Q: The target is the cell wall-binding protein YocH from Jeotgalibaca porci, possibly a single domain of it: MAAENAEKETEPAKEESNEKPKEDTSKEEVPTSGATRMMESTAYSYSEPGSGHITASGLDLYDNPQAIAVDPSVIPLNSIVNVEGYGVAIAADTGGAIKGNIIDVHFTTVEKCVAWGRRQVKVTVMS

The starting nanobody, numbered sequentially along the chain, is: QVQLQESGGGLVQPGGSLRLSCAASGTTERLLLLGWYRQAPGKERELVASIILDVATRYAESVEGRFTISRDNVKNTLYLQMNSLKPEDTAMYYCRDILRDSWGQGTQVTVSS

Predicted structure:
Amino acid sequence: MAAENAEKETEPAKEESNEKPKEDTSKEEVPTSGATRMMESTAYSYSEPGSGHITASGLDLYDNPQAIAVDPSVIPLNSIVNVEGYGVAIAADTGGAIKGNIIDVHFTTVEKCVAWGRRQVKVTVMS
Amino acid sequence: QVQLQESGGGLVQPGGSLRLSCAASGTTERLLLLGWYRQAPGKERELVASIILDVATRYAESVEGRFTISRDNVKNTLYLQMNSLKPEDTAMYYCRDILRDSWGQGTQVTVSS
Repeated sequence: MAAENAEKETEPAKEESNEKPKEDTSKEEVPTSGATRMMESTAYSYSEPGSGHITASGLDLYDNPQAIAVDPSVIPLNSIVNVEGYGVAIAADTGGAIKGNIIDVHFTTVEKCVAWGRRQVKVTVMS
Repeated sequence: QVQLQESGGGLVQPGGSLRLSCAASGTTERLLLLGWYRQAPGKERELVASIILDVATRYAESVEGRFTISRDNVKNTLYLQMNSLKPEDTAMYYCRDILRDSWGQGTQVTVSS
């Protein structure tokens, strides 16, 4: 059973990251008619030791940090998804532990990754 | 191969407004992540704003509240509405298809009294 010990840590919407705050001023209201599934989510940050900032599909997380790691056999790379509690994002990355029904959402700080924890989220593939 | 062409730059006084356009051609595929970047003389190119599809936008802090990115999927055109322009907004502005790493040729914006 996936651990659901992470609390909702939806930040105030005024910023969504770190030392270079960028404001997402669009509503993340996306159609719910796309393919939707419940997935287990962890979080990661380019600021972690040993991490790079260029994703598997070539996205630069310094410029475009709203991204997730996926198993490409489940969610193709560069799909657009809506992740409950995280927002609309690009499935731009992969990871050795990110297989099957697991995703890894990106935050610019480790503090936000810890606050996110491990949780179950609705994921809607939009494109 | 996608081709991008910016337009709408020019000379404007501080406090003025400009609207930049970026026409995309050379593909029938949906462009998923588009952005505006700028480069002032002697500085690195920086992200100004980006948009996922036509729904999720992000802005550099320096332009927040003054600039608005949008797109028209029918015309396949990306826009940047720039209000309350300041001299520090002077730069060459580029549009980019971020996932394909394709750039336009740029349009100059100069904010000067």

A: All structures and binding effects here are computational predictions, with no experimental measurements behind them.

Q: The binder's Tyr59, in CDR2, has no steady contact with the target. Would Tyr59 to Trp change predicted binding?

A: Yes, it becomes far weaker. The binder adopts a different pose, with Trp59 against the target's Glu9. That contact doesn't explain the loss, and the starting design remains the reference, the best so far.

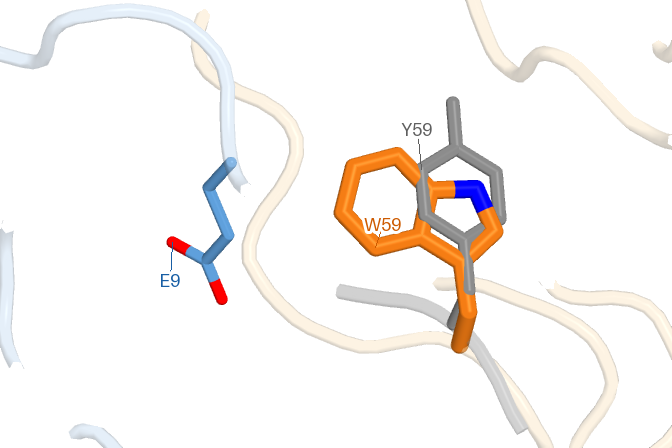
Tyr59 to Trp near the target's Glu9, with the old side chain gray, the new one orange and target residues blue. These views use one predicted model apiece and draw its polar contacts as dashes; the text counts only contacts that most of the models share.

Q: Ser50, in the binder's CDR2, only grazes the target's Asn64. True or false: Ser50 to Asp would boost predicted affinity.

A: False; it falls sharply, and no reliable pose emerges. The spot may be too tight for a larger, charged side chain, and the target's nearby Asp63 could repel a carboxylate.

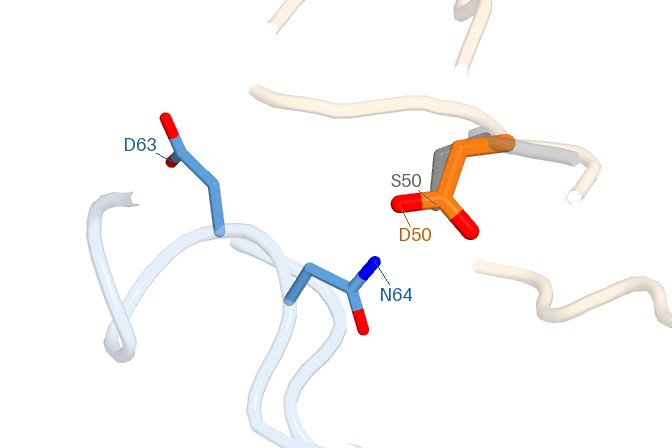
Ser50 to Asp, with the target's Asp63 and Asn64.

Q: The binder's Arg58, also in CDR2, rests against the target's Pro65. Is the Arg58 to Asn variant predicted to bind less or more avidly?

A: More avidly, and it becomes the reference. Asn58 keeps the Pro65 contact and hydrogen-bonds to the backbone of the target's Asp63. The pose shifts, bringing the binder's Ile52 against the target's Gln66 and Ala89, and its Val55 against Val88. A short amide probably lets CDR2 settle closer.

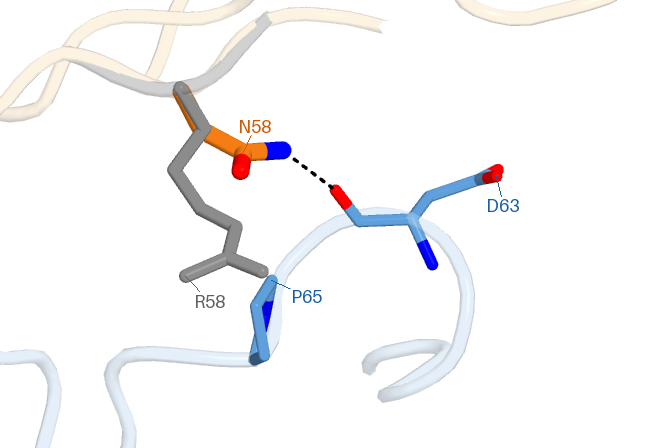
Arg58 to Asn, with the target's Asp63 and Pro65.

Q: In CDR1, the binder's Leu32 lies against the target's Ile80. Is it true that Leu32 to Lys would leave predicted binding unaffected?

A: No, binding rises, and this variant, carrying both Asn58 and Lys32, becomes the reference. Lys32 still meets Ile80 and adds a hydrogen bond to the backbone of the target's Asn78, though the binder's Asn58 loses touch with Pro65. Lysine's hydrocarbon stem likely stands in for leucine while its amine reaches a polar partner.

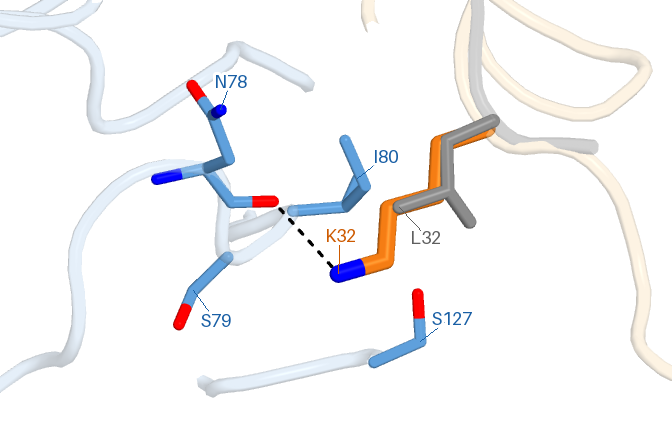
Leu32 to Lys, with the target's Asn78, Ser79, Ile80 and Ser127.

Q: Ala56, in the binder's CDR2, now just brushes the target's Val88. Does Ala56 to Arg weaken or strengthen the modelled association?

A: It weakens it greatly. Arg56 hydrogen-bonds to the backbone of the target's Met126, but the pose moves and the binder's Leu99 comes off the target's Asn78. Accommodating such a long side chain may cost more than the bond returns.

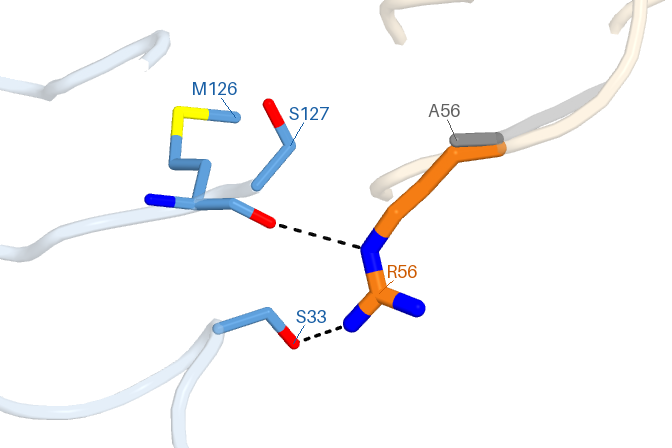
Ala56 to Arg, with the target's Ser33, Met126 and Ser127.

Q: The binder's neighboring Val55 sits against the target's Val88. With Val55 to Met, is the binder expected to hold on more firmly?

A: No, about as firmly as before, so Val55 stays. Met55 keeps Val88 and also reaches the target's Met126. The extra contact may only offset the cost of ordering a flexible side chain.

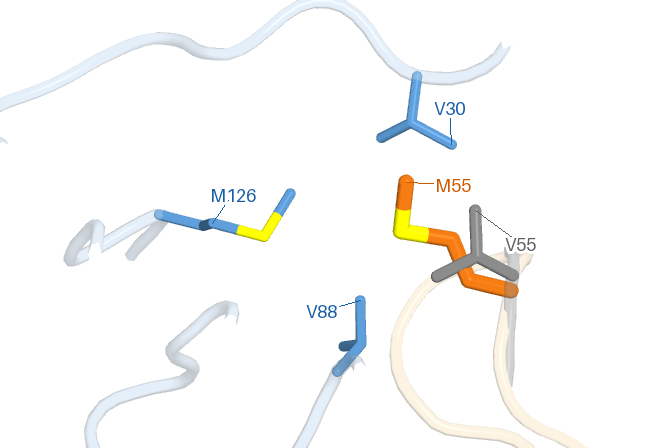
Val55 to Met, with the target's Val30, Val88 and Met126.

Q: Leu53, in the binder's CDR2, touches the target's Ile80 and Met126. Would Leu53 to Thr make any difference to computed binding?

A: Essentially none, and the reference stands. Thr53 keeps only Ile80, and in a shifted pose the binder's Ile52 leaves the target's Val88. Meanwhile the binder's Tyr37 and Ser50 gain hydrogen bonds to the target's Asp63. The polar gains seem to balance the lost packing.

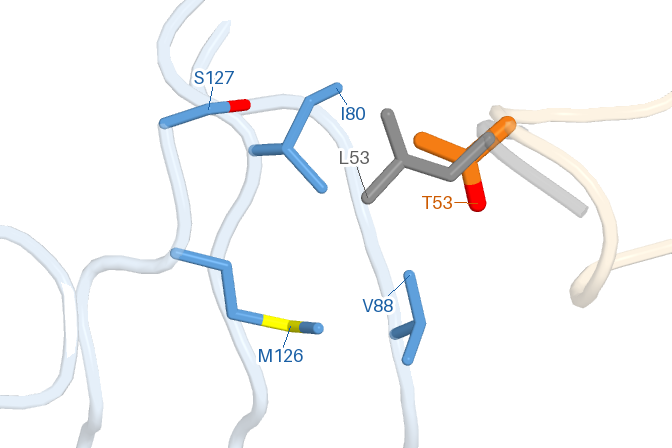
Leu53 to Thr, with the target's Ile80, Val88, Met126 and Ser127.

Q: In CDR3, the binder's Leu99 leans on the target's Asn78. True or false: Leu99 to Phe would raise predicted affinity.

A: False; affinity goes down. Phe99 keeps Asn78 and adds the target's Ile90, so the contacts alone don't account for the drop. A rigid ring may fit here less comfortably than leucine.

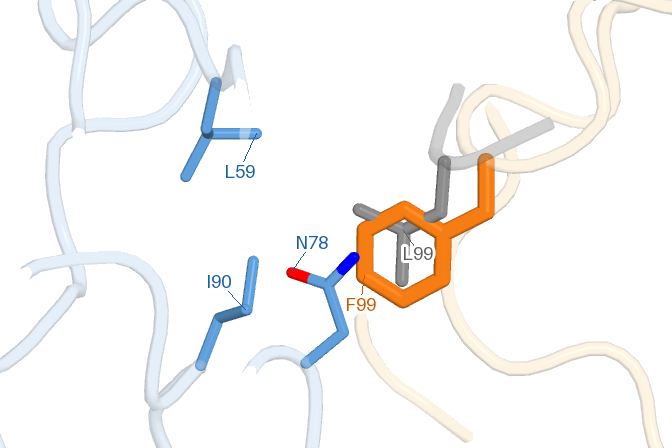
Leu99 to Phe, with the target's Leu59, Asn78 and Ile90.

Q: Back at the binder's Ala56, with its light touch on the target's Val88, is the Ala56 to Thr variant predicted to bind less or more avidly?

A: About equally, so alanine stays. Thr56 meets the target's Gln66 and hydrogen-bonds to the Val88 backbone, and the binder's Asn58 regains Pro65. There appears to be room for a small side chain, though the new bond may simply replace one to water.

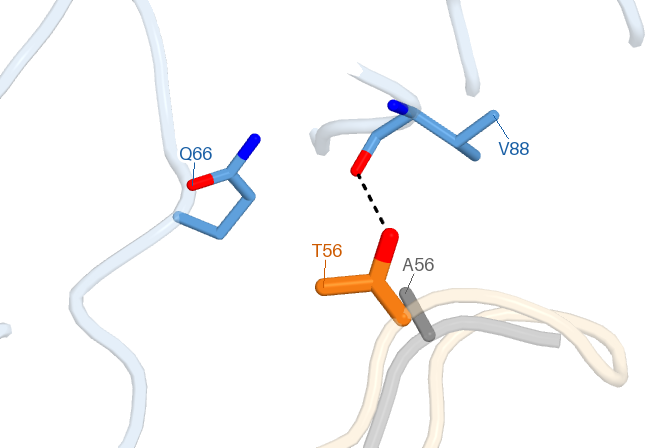
Ala56 to Thr, with the target's Gln66 and Val88.

Q: The binder's Ile98, in CDR3, skims the target's Leu59 and Asn64. Is it true that Ile98 to Tyr would leave modelled binding unaffected?

A: Yes, essentially, and the swap isn't kept. Tyr98 lies against Asn64 and hydrogen-bonds to it, the binder's Leu33 reaches the target's Leu59, and its Tyr37 bonds to Asp63. Why these additions bring no benefit is unclear.

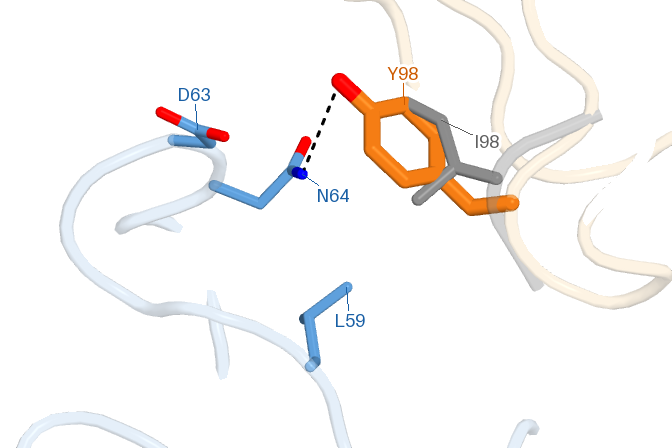
Ile98 to Tyr, with the target's Leu59, Asp63 and Asn64.

Q: Ile52, in the binder's CDR2, nestles among the target's Gln66, Ile80, Val88, Ala89 and Ile90. Does Ile52 to Trp weaken or strengthen the predicted association?

A: It weakens it severely, leaving no dependable pose. Isoleucine seems closely matched to this mostly hydrophobic patch, and an indole ring is probably too bulky.

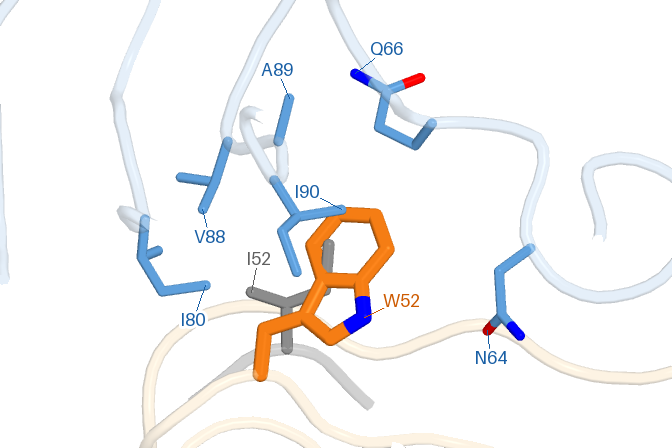
Ile52 to Trp, with the target's Asn64, Gln66, Ile80, Val88, Ala89 and Ile90.

Q: The binder's Leu33, in CDR1, contacts the target's Ile90. With Leu33 to Trp, is the grip expected to be firmer?

A: No, far less firm, and the binder can't be placed with confidence. Tryptophan is hydrophobic too, so size or shape is the likelier problem beside Ile90.

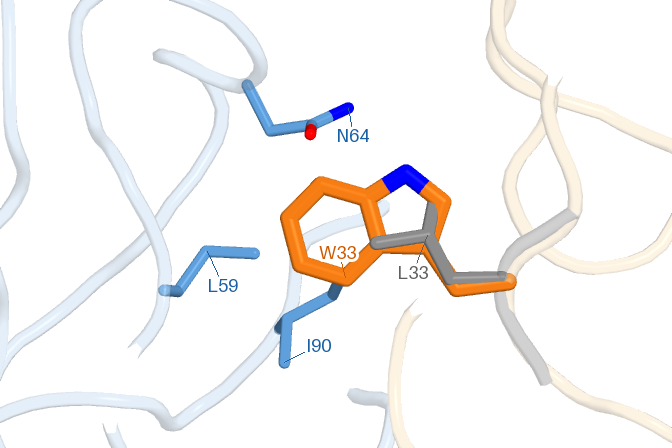
Leu33 to Trp, with the target's Leu59, Asn64 and Ile90.

Q: Returning to the binder's Leu53, against the target's Ile80 and Met126, would Leu53 to Ile alter predicted binding?

A: Yes, it becomes much weaker, with no trustworthy pose. Branching near the backbone can't be the whole reason, since threonine shares it and is tolerated. Perhaps only a small branched side chain fits, but the contacts don't settle it.

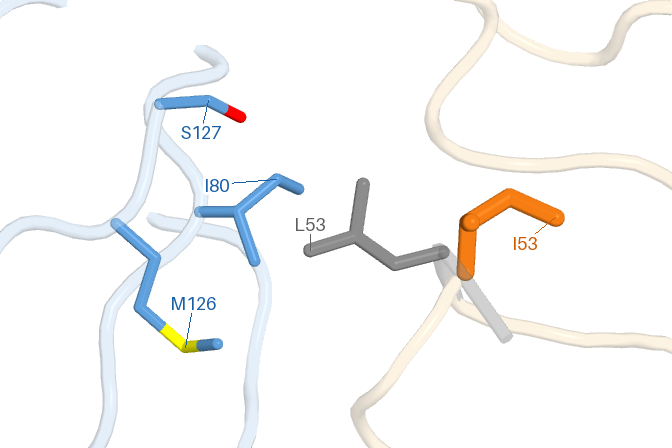
Leu53 to Ile, with the target's Ile80, Met126 and Ser127.

Q: The binder's Asn58 hydrogen-bonds to the backbone of the target's Asp63. True or false: Asn58 to Gly would boost computed affinity.

A: False; it drops steeply. The pose shifts, Gly58 only grazes the target's Pro21, Lys22 and Glu23, and the binder's Ser50 loses a hydrogen bond to Asn64. Shortness alone is evidently not enough: the amide probably anchors this region, and glycine may also loosen the backbone.

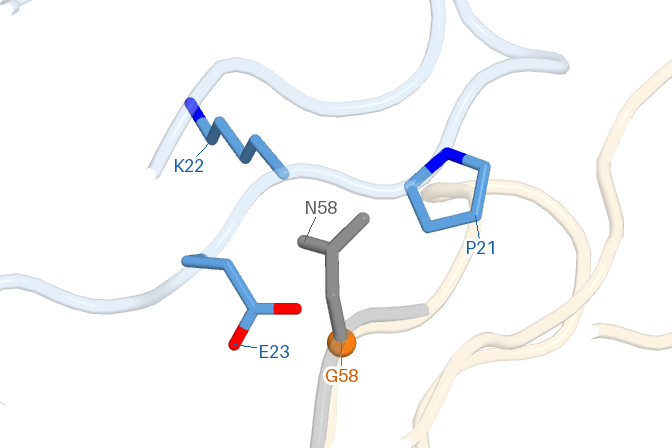
Asn58 to Gly, with the target's Pro21, Lys22 and Glu23.

Q: Take the binder's Ile52 again, amid the target's Gln66, Ile80, Val88, Ala89 and Ile90. Is the Ile52 to Thr variant predicted to bind less or more avidly?

A: Far less avidly, with no convincing pose. Threonine keeps the branching but offers less hydrocarbon and brings a hydroxyl to a greasy surface. Together with tryptophan, this suggests the site needs both the right size and nonpolar character.

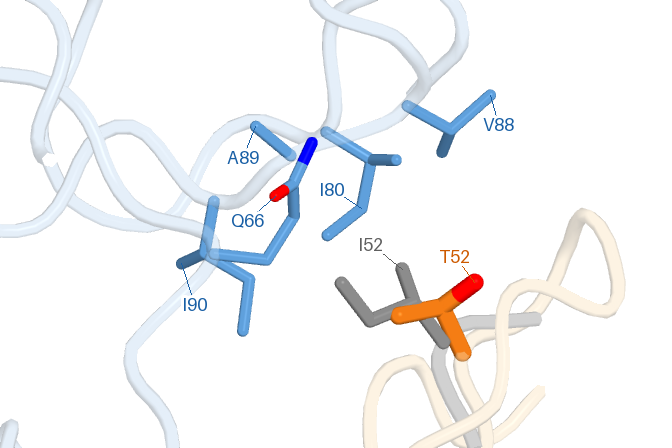
Ile52 to Thr, with the target's Gln66, Ile80, Val88, Ala89 and Ile90.

Q: In the reference, the binder's Ser50 hydrogen-bonds to the target's Asn64. Is it true that Ser50 to Lys would leave predicted binding unaffected?

A: No, it drops a long way. Lys50 still bonds to Asn64, and in a shifted pose the target's Asp63 gains a hydrogen bond from the binder's Tyr37 and a salt bridge from its Arg96. But the binder's framework Leu47 leaves Asp63, and Ile52 loses Gln66 and Ala89. Since aspartate also fares badly, this position probably needs something small and uncharged.

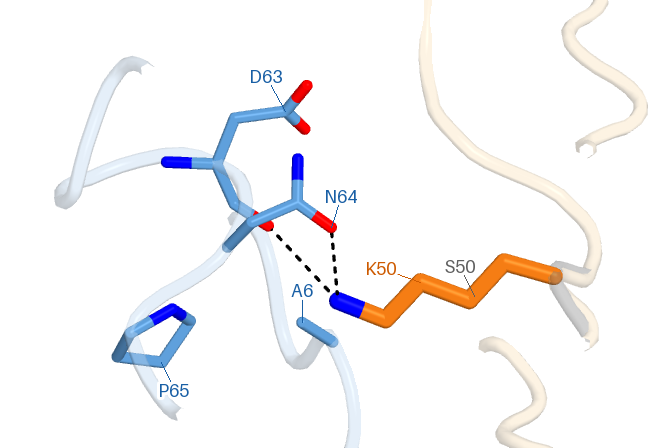
Ser50 to Lys, with the target's Ala6, Asp63, Asn64 and Pro65.

Q: Which design comes out best overall?

A: The one carrying Arg58 to Asn and Leu32 to Lys, predicted to bind far better than the start, with a confidently modelled interface: QVQLQESGGGLVQPGGSLRLSCAASGTTERLKLLGWYRQAPGKERELVASIILDVATNYAESVEGRFTISRDNVKNTLYLQMNSLKPEDTAMYYCRDILRDSWGQGTQVTVSS

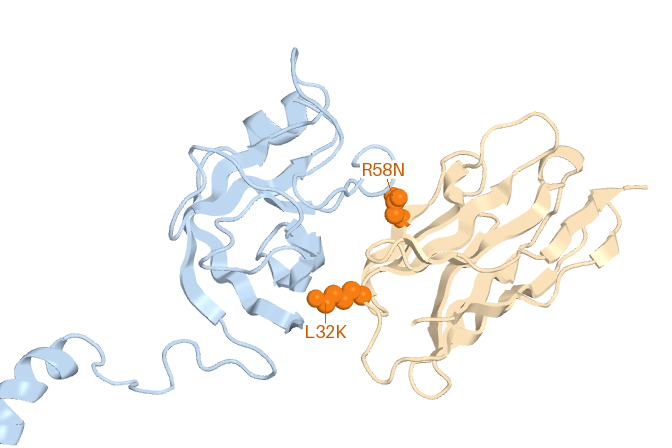
The final complex, with the target pale blue, the binder pale orange and the side chains that differ from the start as orange spheres.

Q: What does this target want from a binder?

A: The predictions favor medium-sized aliphatic side chains on the target's strand surface of Ile80, Val88, Ala89 and Ile90. The binder's Ile52 is central, flanked by Leu33, Leu53 and Val55, while its Leu99 suits the target's Asn78 better than phenylalanine does.

Around that patch, they favor well-placed hydrogen bonds: the binder's Lys32 to the target's Asn78 backbone, Asn58 to the Asp63 backbone, and a small Ser50 to Asn64, with the binder's Leu47 resting on Asp63. Both swaps that improve predicted binding add a backbone bond while keeping the residue's existing packing.

In the binder, they disfavor tryptophan at 33, 52 or 59, threonine at 52, isoleucine at 53, either charge at 50, arginine at 56 and glycine at 58. Thr53, Met55, Thr56 and Tyr98 are each tolerated without gain. Extra contacts alone promise little, especially when they displace those already holding the binder in place.